# Fitting a nanobody to the helices of ribosomal protein bS20

A helical surface rich in arginine poses a chemical problem. Each arginine offers a charged tip on a long hydrocarbon stem, so a binder must balance charge, hydrogen bonding and nonpolar packing in a small space. The target here was such a protein, the small ribosomal subunit protein bS20 from Myxococcia.

Target sequence: MAHHKQAEKRNRQSQRRALRNKSVRTGVRTAIKKLRQALARAKPEEVQGLLRQAIRMLDRAHSKGVLTRRAASRRISQVARAAAAATRAKS

Starting nanobody: DVQLVESGGGLVQPGGSLRLSCAASESISGILLLAWYRQGPGEQRELVAVITSSGLTDYADSVKGRFTISRDNAKNMVYLLMSNLRPEDTAVYYCNRLIYGPWGQGTQVTVSS

Co-folded model of the target and the binder:
Amino acid sequence: MAHHKQAEKRNRQSQRRALRNKSVRTGVRTAIKKLRQALARAKPEEVQGLLRQAIRMLDRAHSKGVLTRRAASRRISQVARAAAAATRAKS
Amino acid sequence: DVQLVESGGGLVQPGGSLRLSCAASESISGILLLAWYRQGPGEQRELVAVITSSGLTDYADSVKGRFTISRDNAKNMVYLLMSNLRPEDTAVYYCNRLIYGPWGQGTQVTVSS
């Protein structure tokens, strides 16, 4: 009986984790999309804030187990490099 | 704004090692991203390494396996350990928390025999 209740508890936790993971992935995708749109306009003030948000979401995604360390790090580097290139073109 | 002061550069032979330091004027424990950049002679500044507040790191392809970024929040320091240095690593190296200006003075690394 105790093992059955533990299995049901684990099933409910797994379902809640899956929903949270989808939400986290969507938040990461949205933050990166907003940053990429702002990069086309090359406005350093807008880019800095959106880059910060994208980095925050990627870091959280790794901490919550939604992204591997490698995937999160690669995407962080990609968005940081894109932002640096946009700033370099204006200066 | 946070002031970041780079140090530890110098003249080194190919294959050699250097450890660059970056001292922050304010606490870095709340800074989500810290990075090293470099600018070679006649080149644009390029991102070399990044580290997040949770310790995630990434590197430019040209330095992967040779450079290691780290941070010490207690000492308010960021480091770049450079190994197996090559002449093309010659540059002024900069530390920055994001792609902000102004940049510091940087620290010169020269790799030459």

All structures and binding changes were computed, and none was measured. Each step introduced one or more mutations into the best design so far, the incumbent, and was judged against it. Residues are numbered sequentially along each chain, without an antibody numbering scheme, and belong to the binder unless assigned to the target.

## The flank of CDR2 and the CDR3 loop

In step 1, the variant carrying Thr57Ile and Tyr59Arg was predicted to bind about as tightly as the incumbent. Ile57 kept the hydrogen bond to target Ser73, plausibly because that bond used the binder's backbone. Arg59 lost the backbone hydrogen bond that Tyr59 had made to target Arg81, and framework Arg45 lost one to target Arg88. These bonds seemed to matter little, and the starting design was retained.

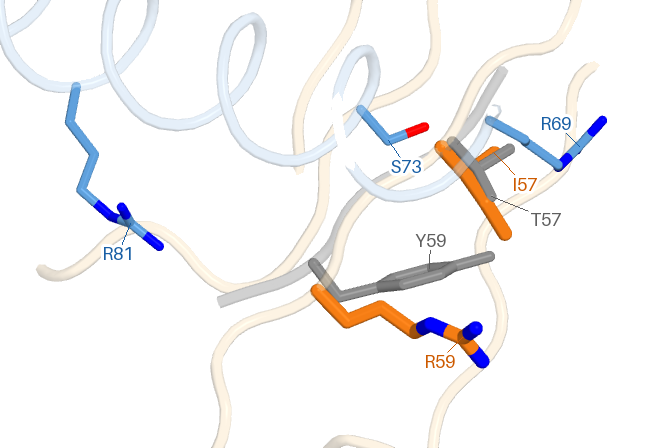
Thr57Ile and Tyr59Arg near target Arg69, Ser73 and Arg81, with old side chains in gray, new ones in orange and target residues in blue. In every panel, a dashed line is a polar contact in that particular model; the text counts only contacts that most of the models share.

Step 2 paired Asp58Asn with Tyr100Arg and gave a better predicted binder, which became the incumbent. Asp58 had touched target Ser73 and hydrogen-bonded to target Ser77, whereas Asn58 rested against target Ile76. In CDR3, Tyr100 had contacted target Gln48, while Arg100 lay near the like-charged target Arg52. Removing an acid and adding a base is an unlikely recipe for a basic target. However, the binder also shifted, bringing Leu33 onto target Arg52 and Arg56, and this new seating may explain the gain.

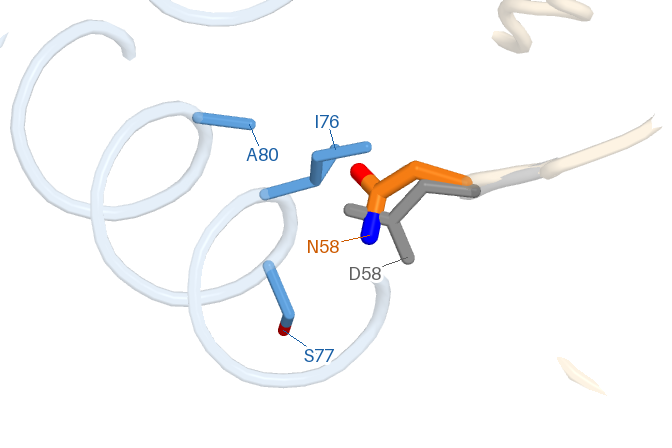
Asp58Asn beside target Ile76, Ser77 and Ala80, with the old binder superimposed on the new pose.

## The tip of CDR2 and its neighbours

Step 3 swapped in Leu33Met, Thr52Ala and Leu56Val, leaving a far weaker predicted binder that could not be placed reliably on the target. In the incumbent, Leu33 lay against target Arg52, Ile55 and Arg56, Thr52 hydrogen-bonded to target Asp59, and Leu56 nestled among target His62, Arg69 and Ile76. A hydroxyl group was removed and both leucines were reshaped, so the loss could not be traced to one mutation.

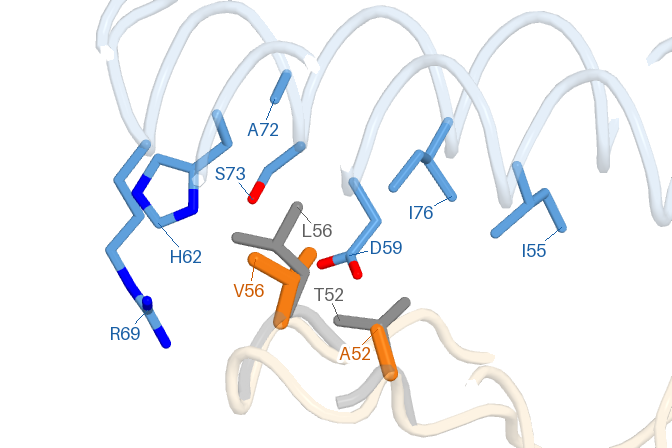
Leu56Val and Thr52Ala, superimposed on the earlier pose, near target Asp59, His62, Arg69 and Ile76.

With Ser54Arg and Leu56Gly in step 4, the complex was expected to form far less readily, and its geometry was uncertain. Ser54 had hydrogen-bonded to target Asp59 and His62. Arginine could in principle pair with the aspartate but may have been too long for this spot, while glycine offered nothing to replace the leucine's packing.

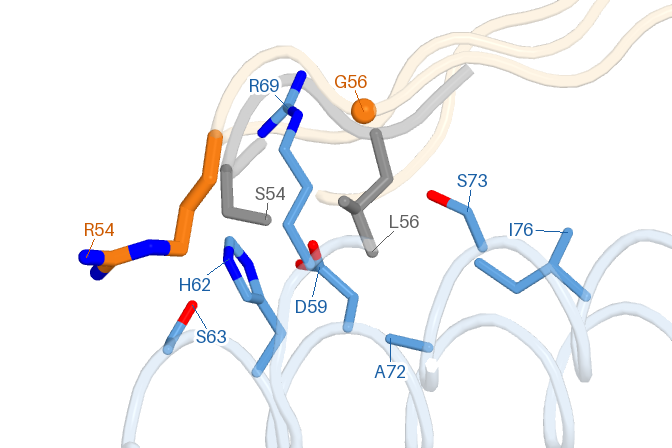
Ser54Arg and Leu56Gly, superimposed on the earlier pose, near target Asp59, His62, Ser63 and Ile76.

In step 5, the Leu56Ser variant was predicted to bind far less tightly than the incumbent, again with no dependable binding arrangement. This time position 56 was changed alone. A small, polar serine presumably could not cover the surface formed by the target's His62 ring, Arg69 stem and Ile76 side chain.

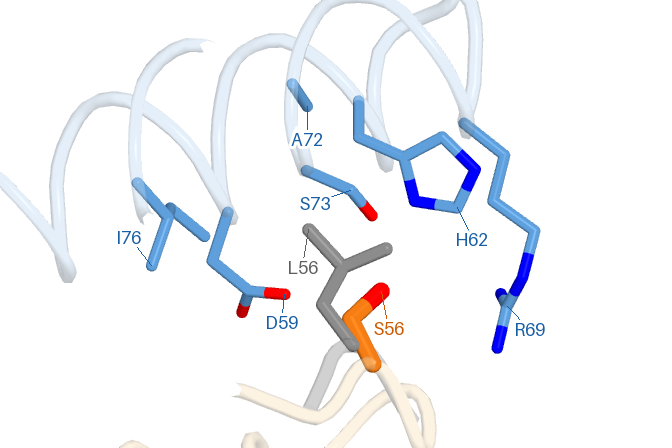
Leu56Ser, superimposed on the earlier pose, among target His62, Arg69 and Ile76.

## CDR1 and CDR3 around the target's arginines

Step 6 combined Leu32Ile with the reversion Arg100Tyr and produced a far worse predicted binder. Leu32 had leaned on target Arg56, whereas Ile32 met target Arg52 and Ile55. Tyr100 touched target Pro44, Gln48 and Thr87 and hydrogen-bonded to the backbone of that proline. Although these contacts looked attractive, the binder moved and Leu33 lost its hold on target Arg52 and Arg56, which may have cost more than the tyrosine supplied.

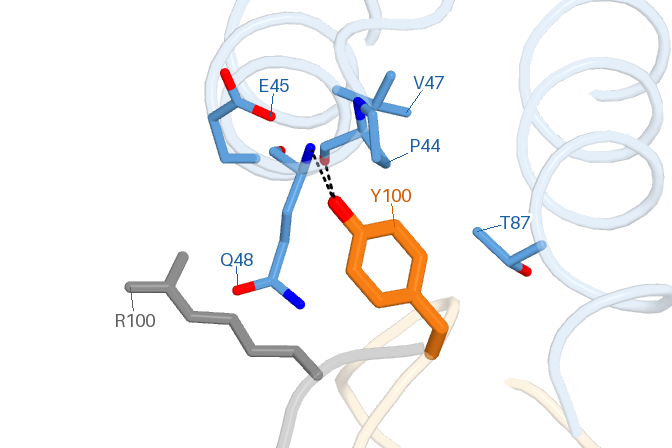
Arg100Tyr near target Pro44, Gln48 and Thr87, with the old binder superimposed on the new pose.

Swapping in Leu32Asp at step 7 yielded a stronger predicted binder, and it became the incumbent. Like the leucine, Asp32 lay against target Arg56, but it also formed a salt bridge with that residue. The likely benefit was a complementary charge added without sacrificing the existing contact.

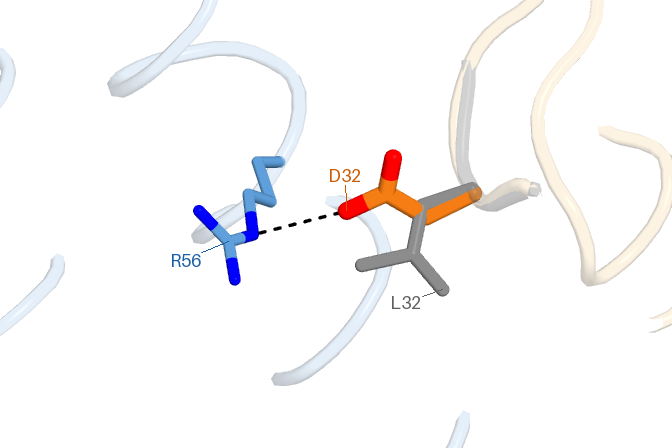
Leu32Asp beside target Arg56.

When the binder underwent Leu98Ala in step 8, its complex was expected to form far less readily. Ala98 still touched target Arg52, as the leucine had, and added a backbone hydrogen bond to it. Framework Tyr37 also engaged that arginine, while Leu33 lost contact with target Arg56. The new polar interactions apparently could not make up for the missing hydrocarbon bulk.

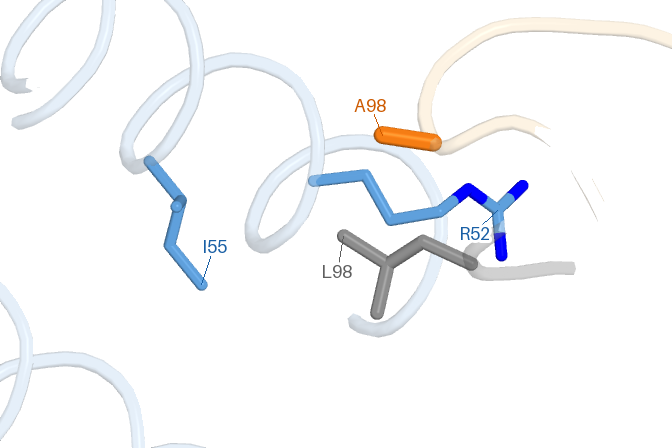
Leu98Ala near target Arg52 and Ile55.

In step 9, the Leu33Asp variant was predicted to bind less tightly than the incumbent. Asp33 formed a salt bridge with target Arg52 but gave up the leucine's packing against target Ile55 and Arg56. The binder shifted, Asp32 approached the like-charged target Asp59, and both Leu56 and Asn58 left target Ile76. The substitution that had helped at position 32 thus hurt next door, probably because Leu33 covered nonpolar surface that a carboxylate suits poorly.

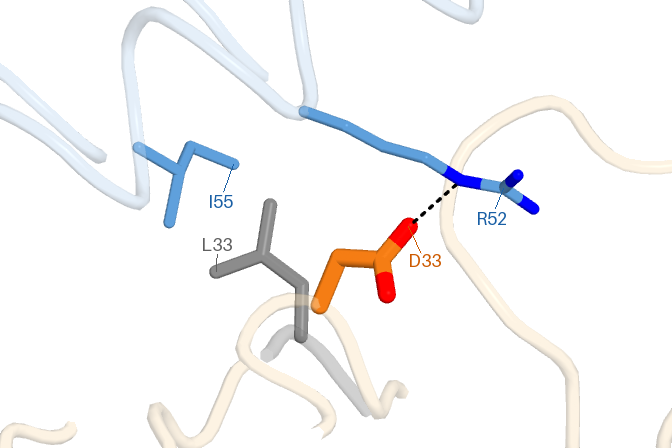
Leu33Asp near target Arg52 and Ile55, with the old binder superimposed on the new pose.

## The surfaces around target Ile55 and Ile76

Step 10 introduced Leu56Tyr and Asn58Ser, giving a far worse predicted binder with no well-defined position on the target. Both original residues had touched target Ile76. Tyrosine may have crowded the leucine's site and serine may have fallen short of the isoleucine, but their effects were not separated.

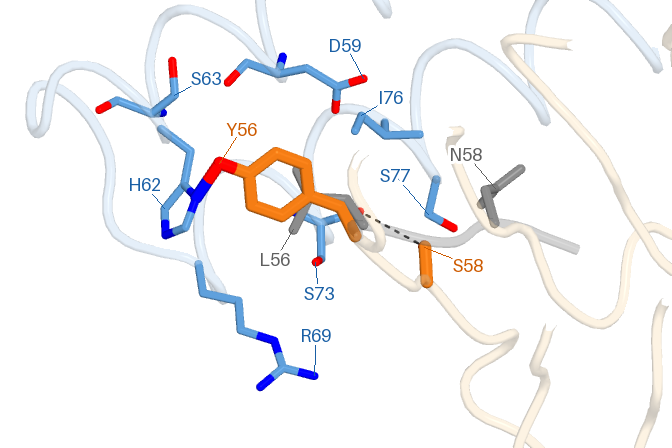
Leu56Tyr and Asn58Ser near target His62, Arg69, Ile76 and Ser77.

Step 11 swapped in Ser53Gly, Gly55Pro and Leu98Phe, and the binder emerged stronger in the prediction, replacing the incumbent. Gly53 gave up the serine's hydrogen bond to target Asp59 and only grazed that residue. Where Gly55 had merely brushed target Arg69, Pro55 made a backbone hydrogen bond to it, perhaps by stiffening the turn. Phe98 extended the leucine's contact with target Arg52 to include target Leu51 and Ile55, a nonpolar patch well suited to an aromatic ring. The gain belonged to the three mutations together.

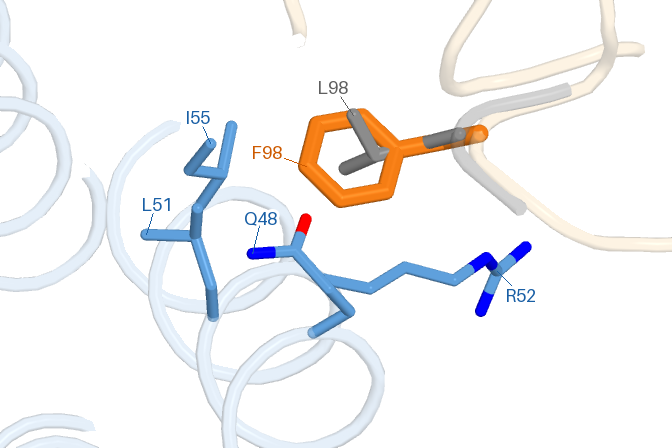
Leu98Phe near target Gln48, Leu51, Arg52 and Ile55.

With Leu56Trp in step 12, the complex was expected to form far less readily, and no reliable arrangement emerged. Tryptophan is amply hydrophobic, so the problem was more likely its size or shape. Its broad, rigid indole may not have fitted where leucine sat among target His62, Arg69 and Ile76.

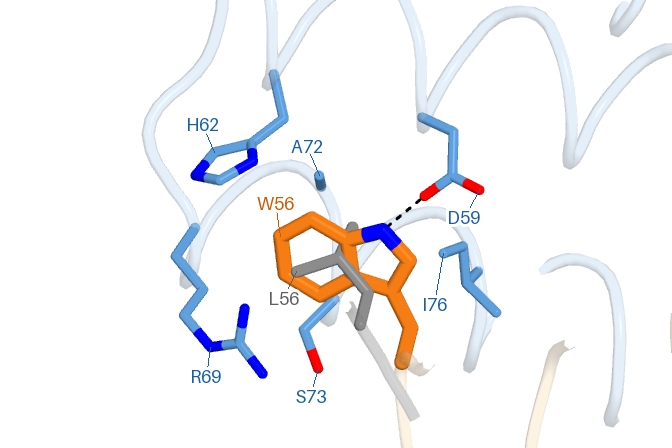
Leu56Trp among target His62, Arg69 and Ile76.

In step 13, the Leu33Trp variant was predicted to bind far less tightly than the incumbent. Trp33 kept contact with target Ile55 but exchanged target Arg52 and Arg56 for target Leu51 and Ala80. As the binder shifted, Phe98 lost target Leu51, and Asp32 lost a salt bridge that it had by then acquired with target Arg52. The large ring seemed to win its contacts at its neighbours' expense.

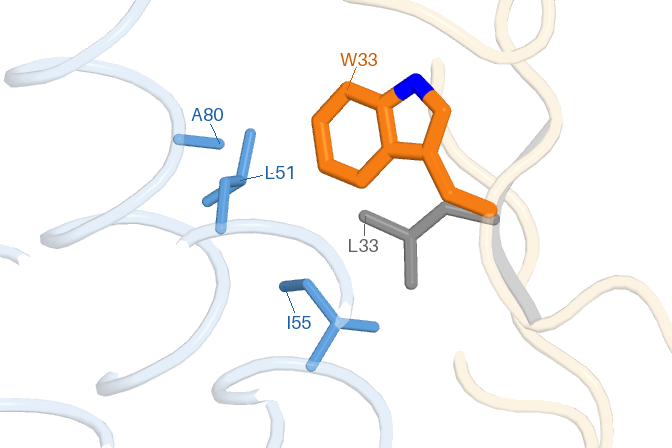
Leu33Trp near target Leu51, Ile55 and Ala80, with the old binder superimposed on the new pose.

Step 14 made Leu56Val on its own and gave a far worse predicted binder. Val56 still touched target His62 and Ile76 and picked up target Ala72 and Ser73, while Thr57 regained its backbone hydrogen bond to that serine. However, the valine did not reach target Arg69. Together with the serine and tryptophan results, this suggested a site that demanded leucine's particular length and branching.

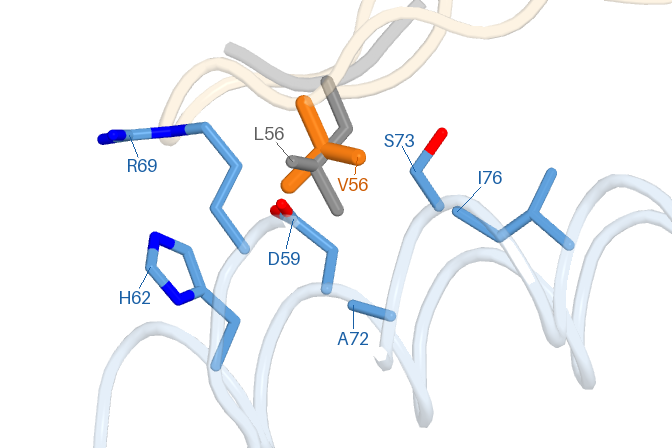
Leu56Val near target His62, Arg69, Ala72, Ser73 and Ile76.

Swapping in Phe98Val at step 15 left a weaker predicted binder. Val98 stayed against target Arg52 and made a backbone hydrogen bond to it, but no longer covered target Leu51 or Ile55. The salt bridge from Asp32 to target Arg52 also disappeared. As with alanine, a hydrogen bond appeared to be poor compensation for a smaller side chain here.

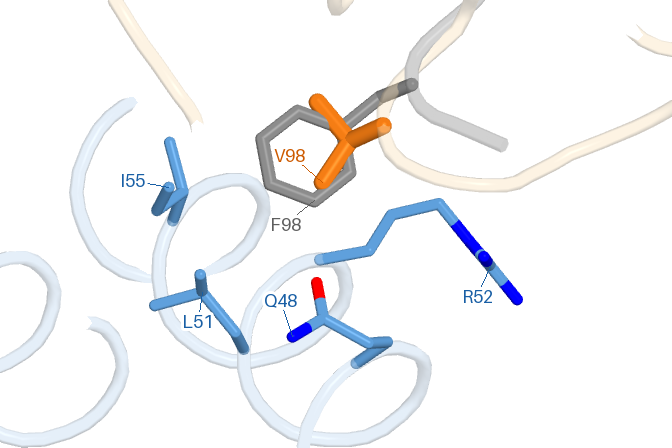
Phe98Val near target Leu51, Arg52 and Ile55.

When the binder underwent Ser54Tyr and Arg97Gln in step 16, its complex was expected to form far less readily and could not be modelled with confidence. Ser54 had hydrogen-bonded to target Asp59 and Ser63, whereas Arg97 had only skimmed target Arg52. A bulky ring in the serine's place was the more obvious suspect, although Arg97 might have helped to shape CDR3.

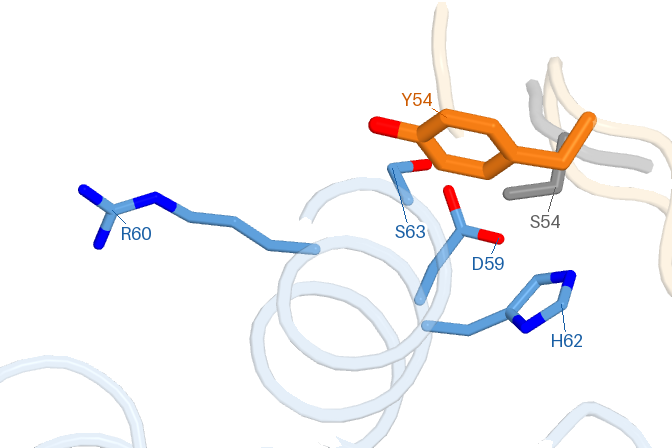
Ser54Tyr, superimposed on the earlier pose, near target Asp59, Arg60, His62 and Ser63.

## What the target asks of a binder

The best design came from step 11 and carried Leu32Asp, Ser53Gly, Gly55Pro, Asp58Asn, Leu98Phe and Tyr100Arg. It was predicted to bind far better than the starting nanobody, with a confidently modelled interface.

Final sequence: DVQLVESGGGLVQPGGSLRLSCAASESISGIDLLAWYRQGPGEQRELVAVITGSPLTNYADSVKGRFTISRDNAKNMVYLLMSNLRPEDTAVYYCNRFIRGPWGQGTQVTVSS

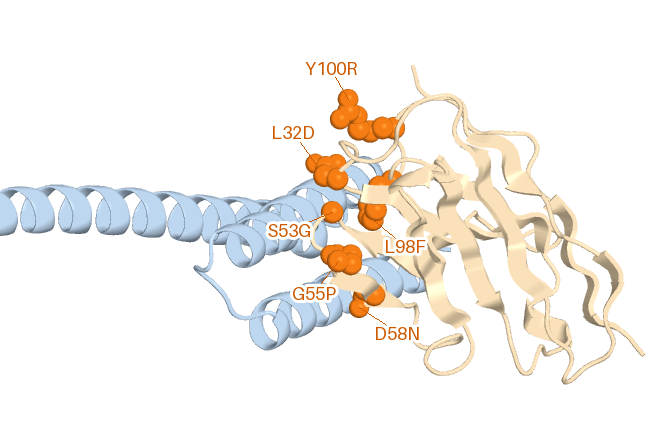
The final complex, with the target in pale blue, the binder in pale orange and side chains that differ from the start as orange spheres.

The predictions favored an interface built on well-fitted hydrophobic side chains. Position 56 called for leucine, lying among target His62, Arg69 and Ile76. Leucine was also preferred at position 33, across target Arg52, Ile55 and Arg56. Position 98 favored a large nonpolar residue, with phenylalanine reaching target Leu51 and Ile55.

Around these, the predictions favored aspartate at position 32 to pair with target Arg52 and Arg56. The small hydroxyl residues Thr52 and Ser54 bonded to target Asp59, and framework Asp61 paired with target Arg81, though none was tested alone. Gly53, Pro55, Asn58 and Arg100 were supported only in combination, and Arg100 remained near a like charge.

The changes to avoid, by these predictions, were shrinking or enlarging Leu56, putting an acid or a bulky ring at position 33, trimming position 98 and, less certainly, enlarging Ser54. A new hydrogen bond or salt bridge was a poor trade when it cost nonpolar packing.